# Mutating a minibinder against the S1 domain of RRP5

The surface our binder covers runs along a short helix rich in leucine and isoleucine, across a strand carrying a tyrosine, and into a loop where an aspartate sits beside a lysine. It belongs to an S1 motif domain of RRP5, an rRNA biogenesis protein from Arabidopsis thaliana.

Here is the target: GSIVSGIIDTITSQAVIVRVKSKSVVKGTISAEHLADHHEQAKLIMSLLRPGYELDKLLVLDIEGNNMALSSK

And here is the starting minibinder, 86 residues long: SPPSSAAVKRERGRYLRLGMLLSEKTMKKILKKAAKEKGVENLSELSQDELFEKLKENLDEIAKKEGKKFEEYSDDELDEIGKKYQ

Predicted starting complex, target first:
């Protein structure tokens, strides 16, 4: 598990998509369950996130090609 | 928000990451306080900017209670605060 930083690209109802800072062509996906332990808290946080915000200390859970599964926990 | 747009976006991310780490109990307290201070029944009545500002105010209070200003904490120290607040 590596640690990366991401710049928010897209926010959906189920996930936050970031561009990984160290490798700009790499996208990362943070699913809602990896934002917070509780569903309503995750939804609140997702409603406050904006494209361009930076999230640090994202744990890499899995890598497949140019896509990473990430956790903010 | 000039001239530190990138710095603002980074700092907003740090606040929201701490919000992700807080317990559901602590977050509910913050949100109830925010609703009461704004005189609303439901948080959906607040704009996203208003809601963020109320969250930030409460997190700044927690930071000062723990000993220093929010911007003075490392990311590791903020993680410890999140764990302490259940």
């Amino acid at each position: 598990g590596s640690i990366v930083s991401g710049i928010i690209d897209t926010i959906t109802s189920q996930a936050v998509i970031v561009r990984v800072k160290s490798k700009s062509v790499v996208k990362g996906t943070i699913s809602a369950e990896h934002l917070a332990d509780h569903h309503e808290q995750a939804k609140l946080i997702m409603s406050l996130l904006r494209p361009g915000y930076e999230l640090d200390k994202l744990l890499v859970l899995d890598i497949e090609g140019n896509n990473m599964a990430l956790s903010s926990k | 928000s000039p001239p530190s747009s990138a710095a603002v976006k980074r700092e907003r991310g740090r606040y929201l990451r701490l919000g992700m780490l807080l317990s559901e109990k602590t977050m509910k307290k913050i949100l109830k306080k925010a609703a009461k201070e704004k005189g609303v029944e439901n948080l959906s009545e607040l704009s996203q900017d208003e809601l963020f500002e109320k969250l930030k105010e409460n997190l700044d209070e927690i930071a000062k209670k723990e000993g220093k200003k929010f911007e003075e904490y490392s990311d590791d120290e903020l993680d410890e605060i999140g764990k302490k607040y259940q």

All the structures and binding effects we discuss are computed, and would take experiments to confirm.

The binder's first helix lays L16 and M20 against the target's hydrophobic residues, while its basic side chains reach the target stretch from G52 to K57. Helices 2 and 3 meet the target between H38 and R50, and helix 4 brings aspartates toward target K57. We build each variant on the best design so far, which we call the reference, and compare the two.

## K9H/L21Y

We begin with K9H/L21Y, both in helix 1, and predicted affinity falls. Like lysine, H9 rests against target G52 and Y53, and it adds a hydrogen bond to the G52 backbone. Position 21 only grazes target Q41 either way. Elsewhere, binder E24 loses its hydrogen bond to target H38, which may contribute, though we cannot blame either mutation alone.

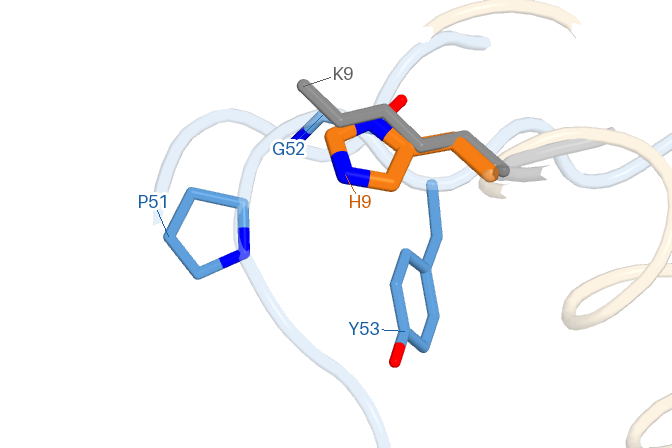
K9H beside target P51, G52 and Y53, with the old side chain gray, the new one orange and target residues blue. Each close-up shows one of several predicted models, with close polar atoms joined by dashes; a bond that most other predictions lack is treated as absent in the text.

## L22Y

With L22Y, in the loop after helix 1, predicted affinity is lower. Both residues hydrogen-bond to target Q41 through the backbone, so the ring adds no contact. Binder R17 loses its bond to the backbone of target S72, suggesting an indirect cost.

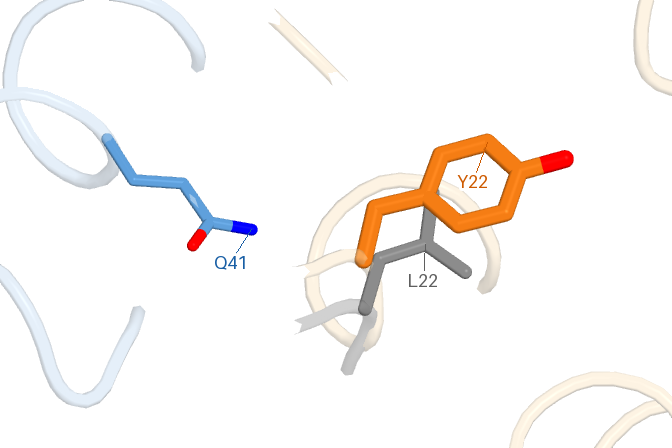
L22Y beside target Q41.

## M20R

M20R, in helix 1, is predicted to be strongly deleterious. Methionine nestles among target L35, I45, L49 and L55, whereas the arginine variant cannot be placed reliably. The likely reason is that this greasy patch offers nothing to compensate a buried charge.

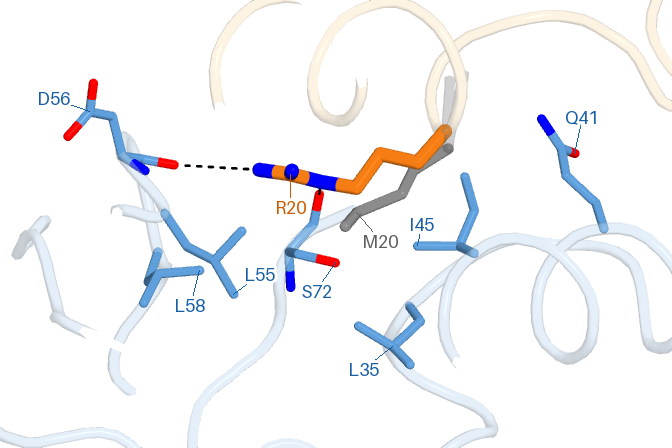
M20R with target residues including L35, Q41, I45 and L55.

## R10K/D75S

Pair R10K in helix 1 with D75S in helix 4, and predicted affinity rises. K10 still touches target E54, but lacks arginine's salt bridges to E54 and D56. At position 75, an aspartate close to target D56 becomes a serine that hydrogen-bonds to it. Relief of charge repulsion is a plausible explanation, although the mutations arrive together. This variant becomes the reference.

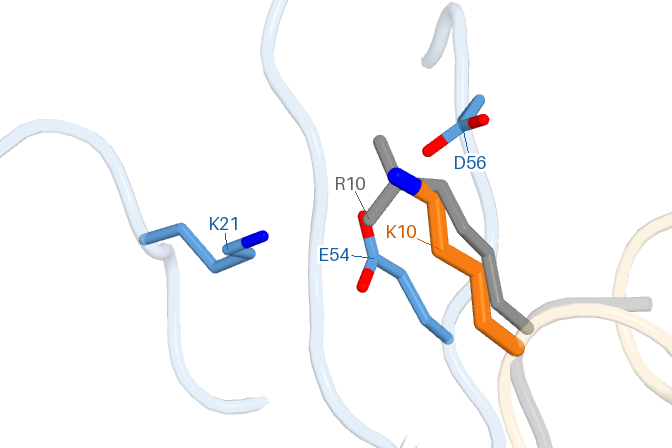
R10K near target K21, E54 and D56.

## R14H/L55F

For R14H/L55F, predicted affinity is much lower. H14, in helix 1, trades a faint contact with target E54 for a hydrogen bond to D56. F55, in the binder's helix 3, leans more fully on target L48. Meanwhile binder S75 loses its bond to target D56, and D79 its packing against target K57, so the local gains may come at the expense of helix 4.

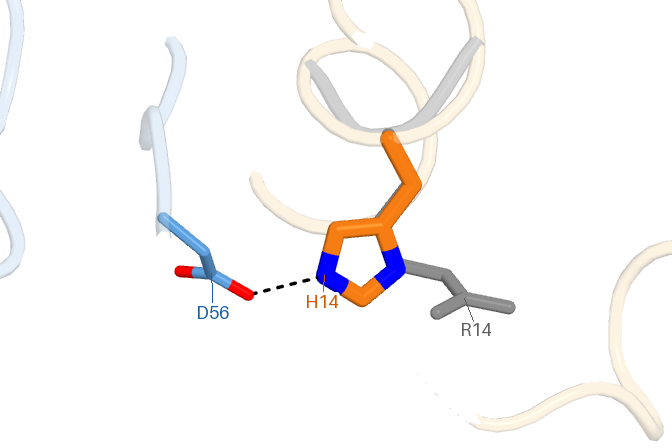
R14H beside target D56.

## K10Y

K10Y is predicted to be neutral. Tyrosine keeps the contact with target E54 and adds a hydrogen bond to D56. Perhaps that bond only offsets the loss of a positive charge near two acids. We keep lysine.

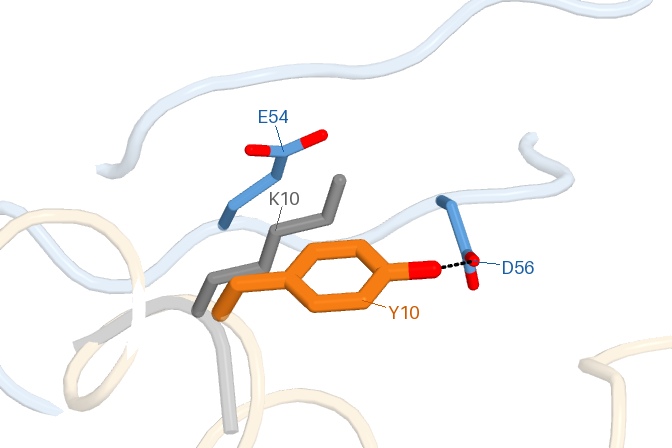
K10Y with target E54 and D56.

## L55P

With L55P in the binder's helix 3, predicted affinity falls steeply. Leucine only brushes target L48, yet with proline no dependable binding arrangement emerges. Proline lacks the amide hydrogen a helix needs, so we suspect damage to the binder's fold.

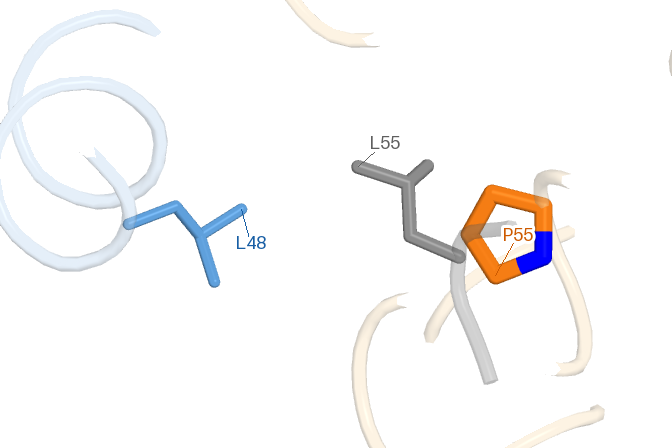
Binder L55P near target L48.

## K9I/K28N

The pair K9I/K28N is predicted to be highly deleterious. I9 stays against target Y53 but loses G52, while position 28, in helix 2, has no lasting target contact before or after. Both mutations remove a positive charge, but the contacts alone do not explain so large an effect.

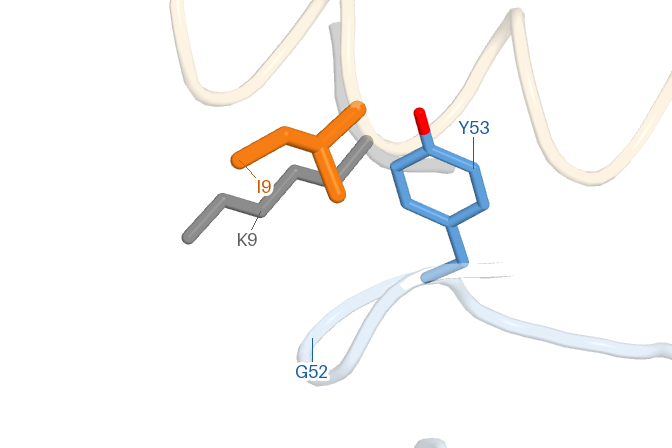
K9I beside target G52 and Y53.

## L22R/F52L

Combine L22R in the loop with F52L in helix 3, and predicted affinity is far lower. In the reference, the L22 backbone bonds to target Q41 and F52 hardly reaches target L48. The variant's placement is too uncertain to read. Either original side chain may help hold the binder itself together.

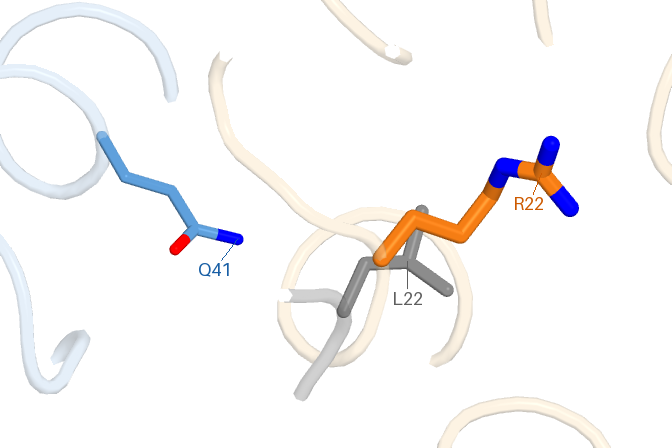
L22R near target Q41.

## E24W

With E24W, in helix 2, predicted affinity is higher. Glutamate touches and hydrogen-bonds to target H38. Tryptophan gives up that bond but spreads across target H38, E40 and Q41. Its broad ring probably buries more surface, and it also removes a negative charge near E40. We carry W24 forward, alongside K10 and S75.

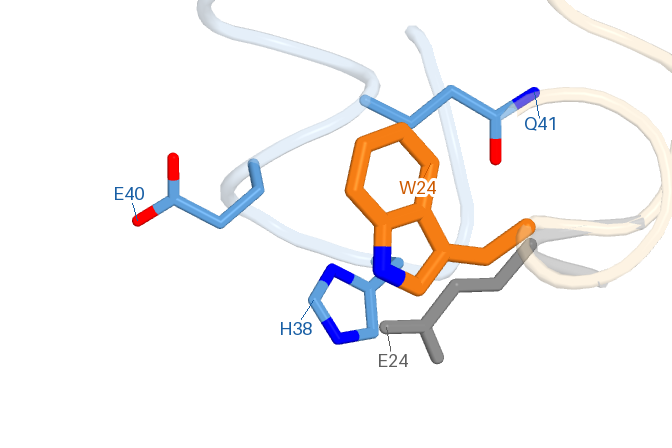
E24W with target H38, E40 and Q41.

## S75R

Predicted affinity falls sharply with S75R. Arginine leaves serine's partners, target D56 and K57, and bonds to the backbone of target S72 and K73. Some new packing appears elsewhere, but binder K10 loses target E54 and binder R12 loses its hydrogen bond to target Y53. The long side chain seems to shift how the whole binder sits.

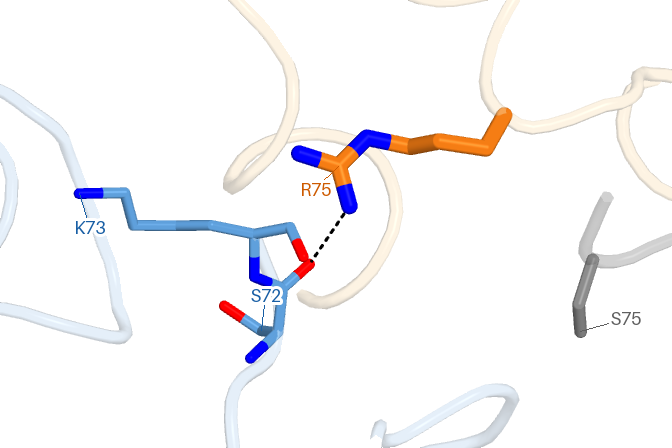
S75R near target S72 and K73, with the old binder laid onto the new pose.

## D79Y

D79Y, in helix 4, leaves predicted affinity about the same. Tyrosine still lies against target K57, without the salt bridge. Binder R17 moves away from the like charge of K57 and against target S72, while M20 loses its backbone bond to target Q41. These changes may cancel, and D79 stays.

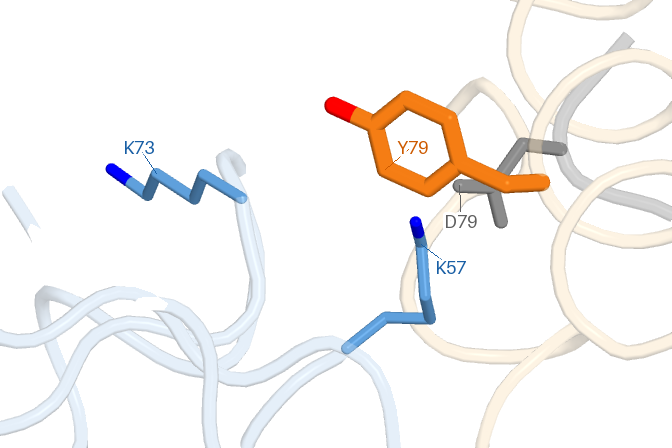
D79Y near target K57 and K73.

## G13A

G13A, in helix 1, is predicted to be deleterious. Glycine skims target E54 and L55, whereas alanine meets Y53. Binder W24 gains a hydrogen bond to target H38, but R17 loses one to the target K57 backbone, and M20 loses both its bond to target Q41 and its contact with target L55. Even a methyl group may keep this helix from seating closely.

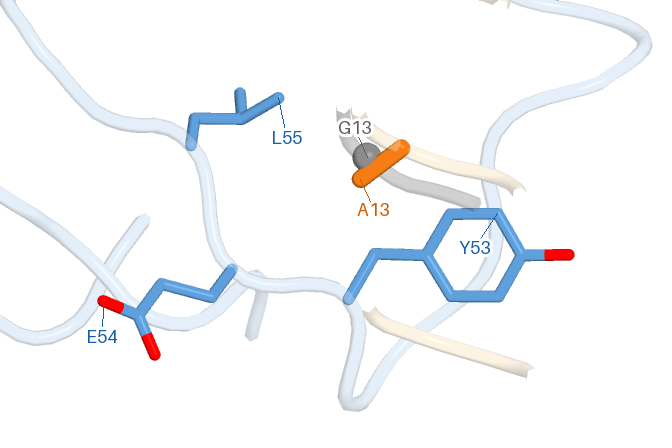
G13A beside target Y53, E54 and L55.

## K10R/W24E

K10R/W24E restores two starting residues, and predicted affinity is lower. R10 regains a salt bridge to target E54 but sits near the positive target K21. E24 bonds to target H38 again, giving up E40 and Q41. This fits the earlier result for E24W alone, though it leaves arginine's share unresolved.

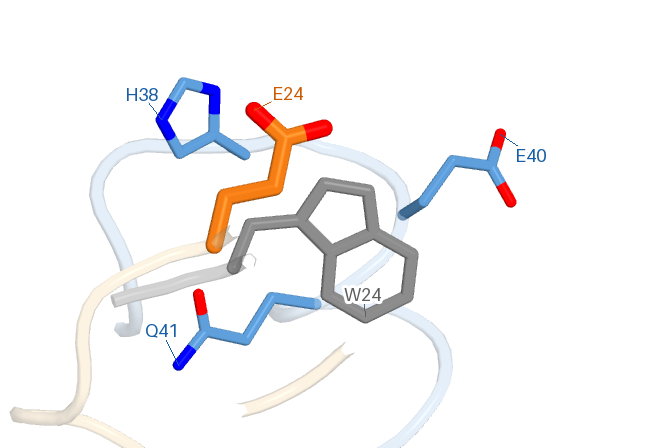
W24E with target H38, E40 and Q41.

## K9Y/W24Q

Under K9Y/W24Q, predicted affinity falls. Y9 covers target G52 and Y53 much as lysine does, while Q24 retains only target H38. The smaller footprint at position 24 is the likelier cause, but we have not seen either mutation alone.

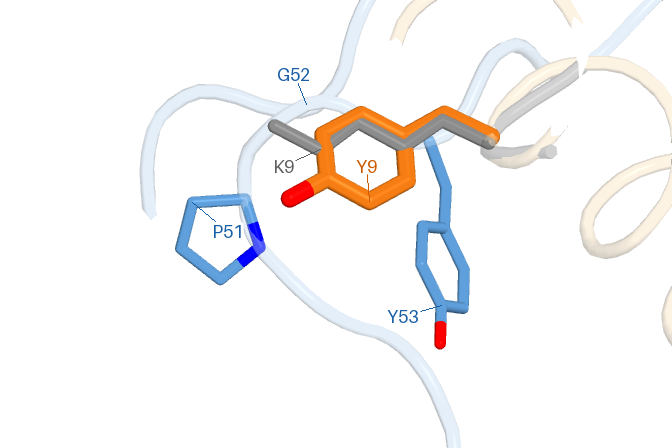
K9Y beside target P51, G52 and Y53.

## Q48R

In helix 3, Q48R is predicted to be neutral. Arginine preserves the hydrogen bond to the target S47 backbone and adds packing against target L48 and R50. Repulsion from R50 may cancel that gain, and the reference keeps glutamine.

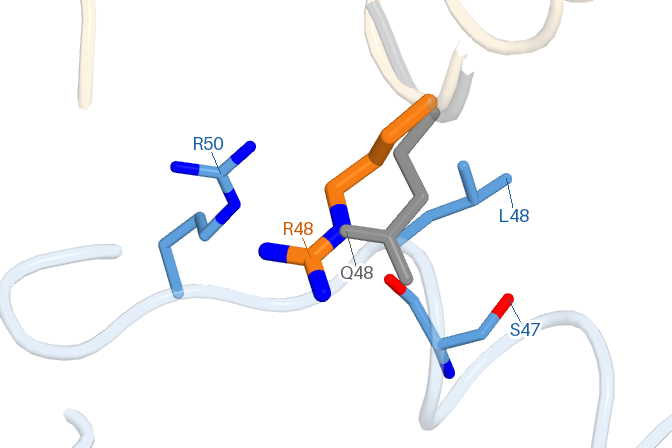
Q48R with target S47, L48 and R50.

## W24L/L51E

With W24L/L51E, predicted affinity is much lower. L24 reaches target E40 and Q41 but misses H38. In helix 3, E51 keeps target L48 but loses L44, and puts a charge against a hydrophobic surface. Both changes plausibly hurt, despite a new backbone hydrogen bond from binder K9 to target E54 and a salt bridge from binder K28 to target E40.

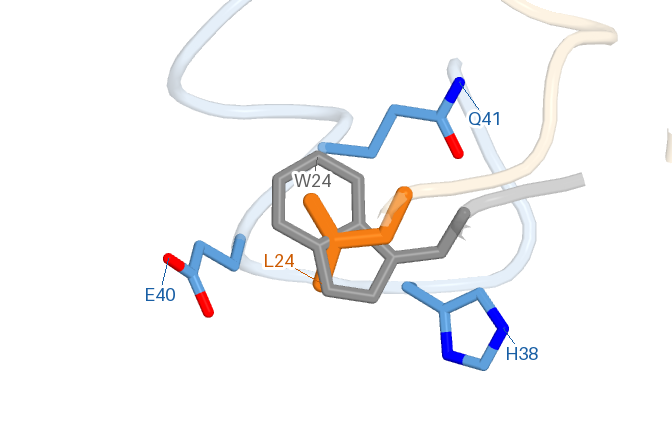
W24L with target H38, E40 and Q41.

## K9Q/L16T

K9Q/L16T, in helix 1, is predicted to be strongly deleterious. Q9 keeps the contacts with target G52 and Y53. Where L16 spans target L48, L49 and Y53, threonine touches I45 and L49, and binder M20 loses its backbone bond to target Q41. A short polar residue probably fills this patch poorly, although losing the charge at position 9 may also matter.

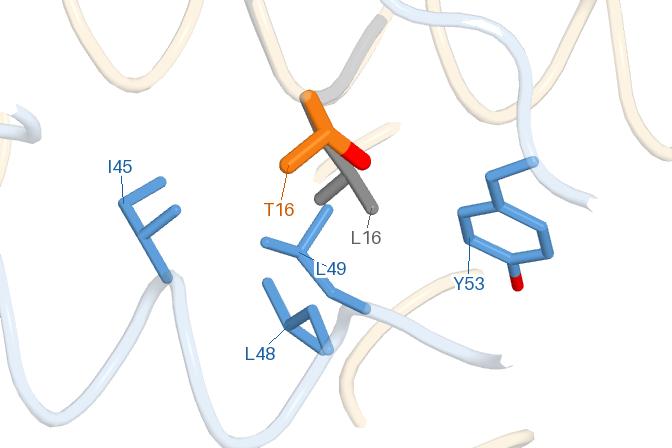
L16T among target I45, L48, L49 and Y53.

## R10K/E24W/D75S: what the target wants

The best design overall carries R10K/E24W/D75S. Its predicted affinity is far higher than that of the starting design, and its interface is modelled with confidence.

Here is its sequence: SPPSSAAVKKERGRYLRLGMLLSWKTMKKILKKAAKEKGVENLSELSQDELFEKLKENLDEIAKKEGKKFEEYSSDELDEIGKKYQ

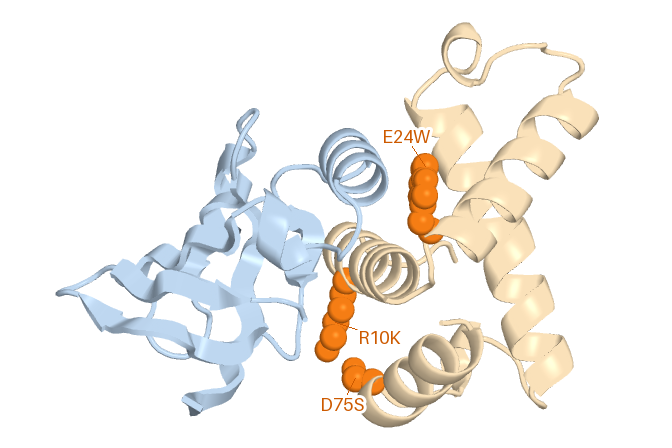
The whole final complex, with the target pale blue, the binder pale orange and the side chains changed by R10K/E24W/D75S as orange spheres.

So what should we offer this surface? The predictions favor a hydrophobic center, with binder L16 against target L48, L49 and Y53, M20 against target L35, I45 and L55, and L51 against target L44 and L48. They favor glycine over alanine at position 13, and a close fit in which the backbone of binder G19, M20 and L22 bonds to target Q41.

At the edges, they favor a broad aromatic residue at position 24, covering target H38, E40 and Q41, and probably a small, uncharged hydrogen-bonding residue at 75, beside target D56. Binder positions 10, 48 and 79 each tolerate an alternative. Every variant replacing K9 has lower predicted affinity, but each carries a second mutation.

The predictions argue against charge in the hydrophobic center, proline in helix 3 and arginine at 75. They also warn us against trusting any one new contact, since several variants gain a hydrogen bond and still lose predicted affinity.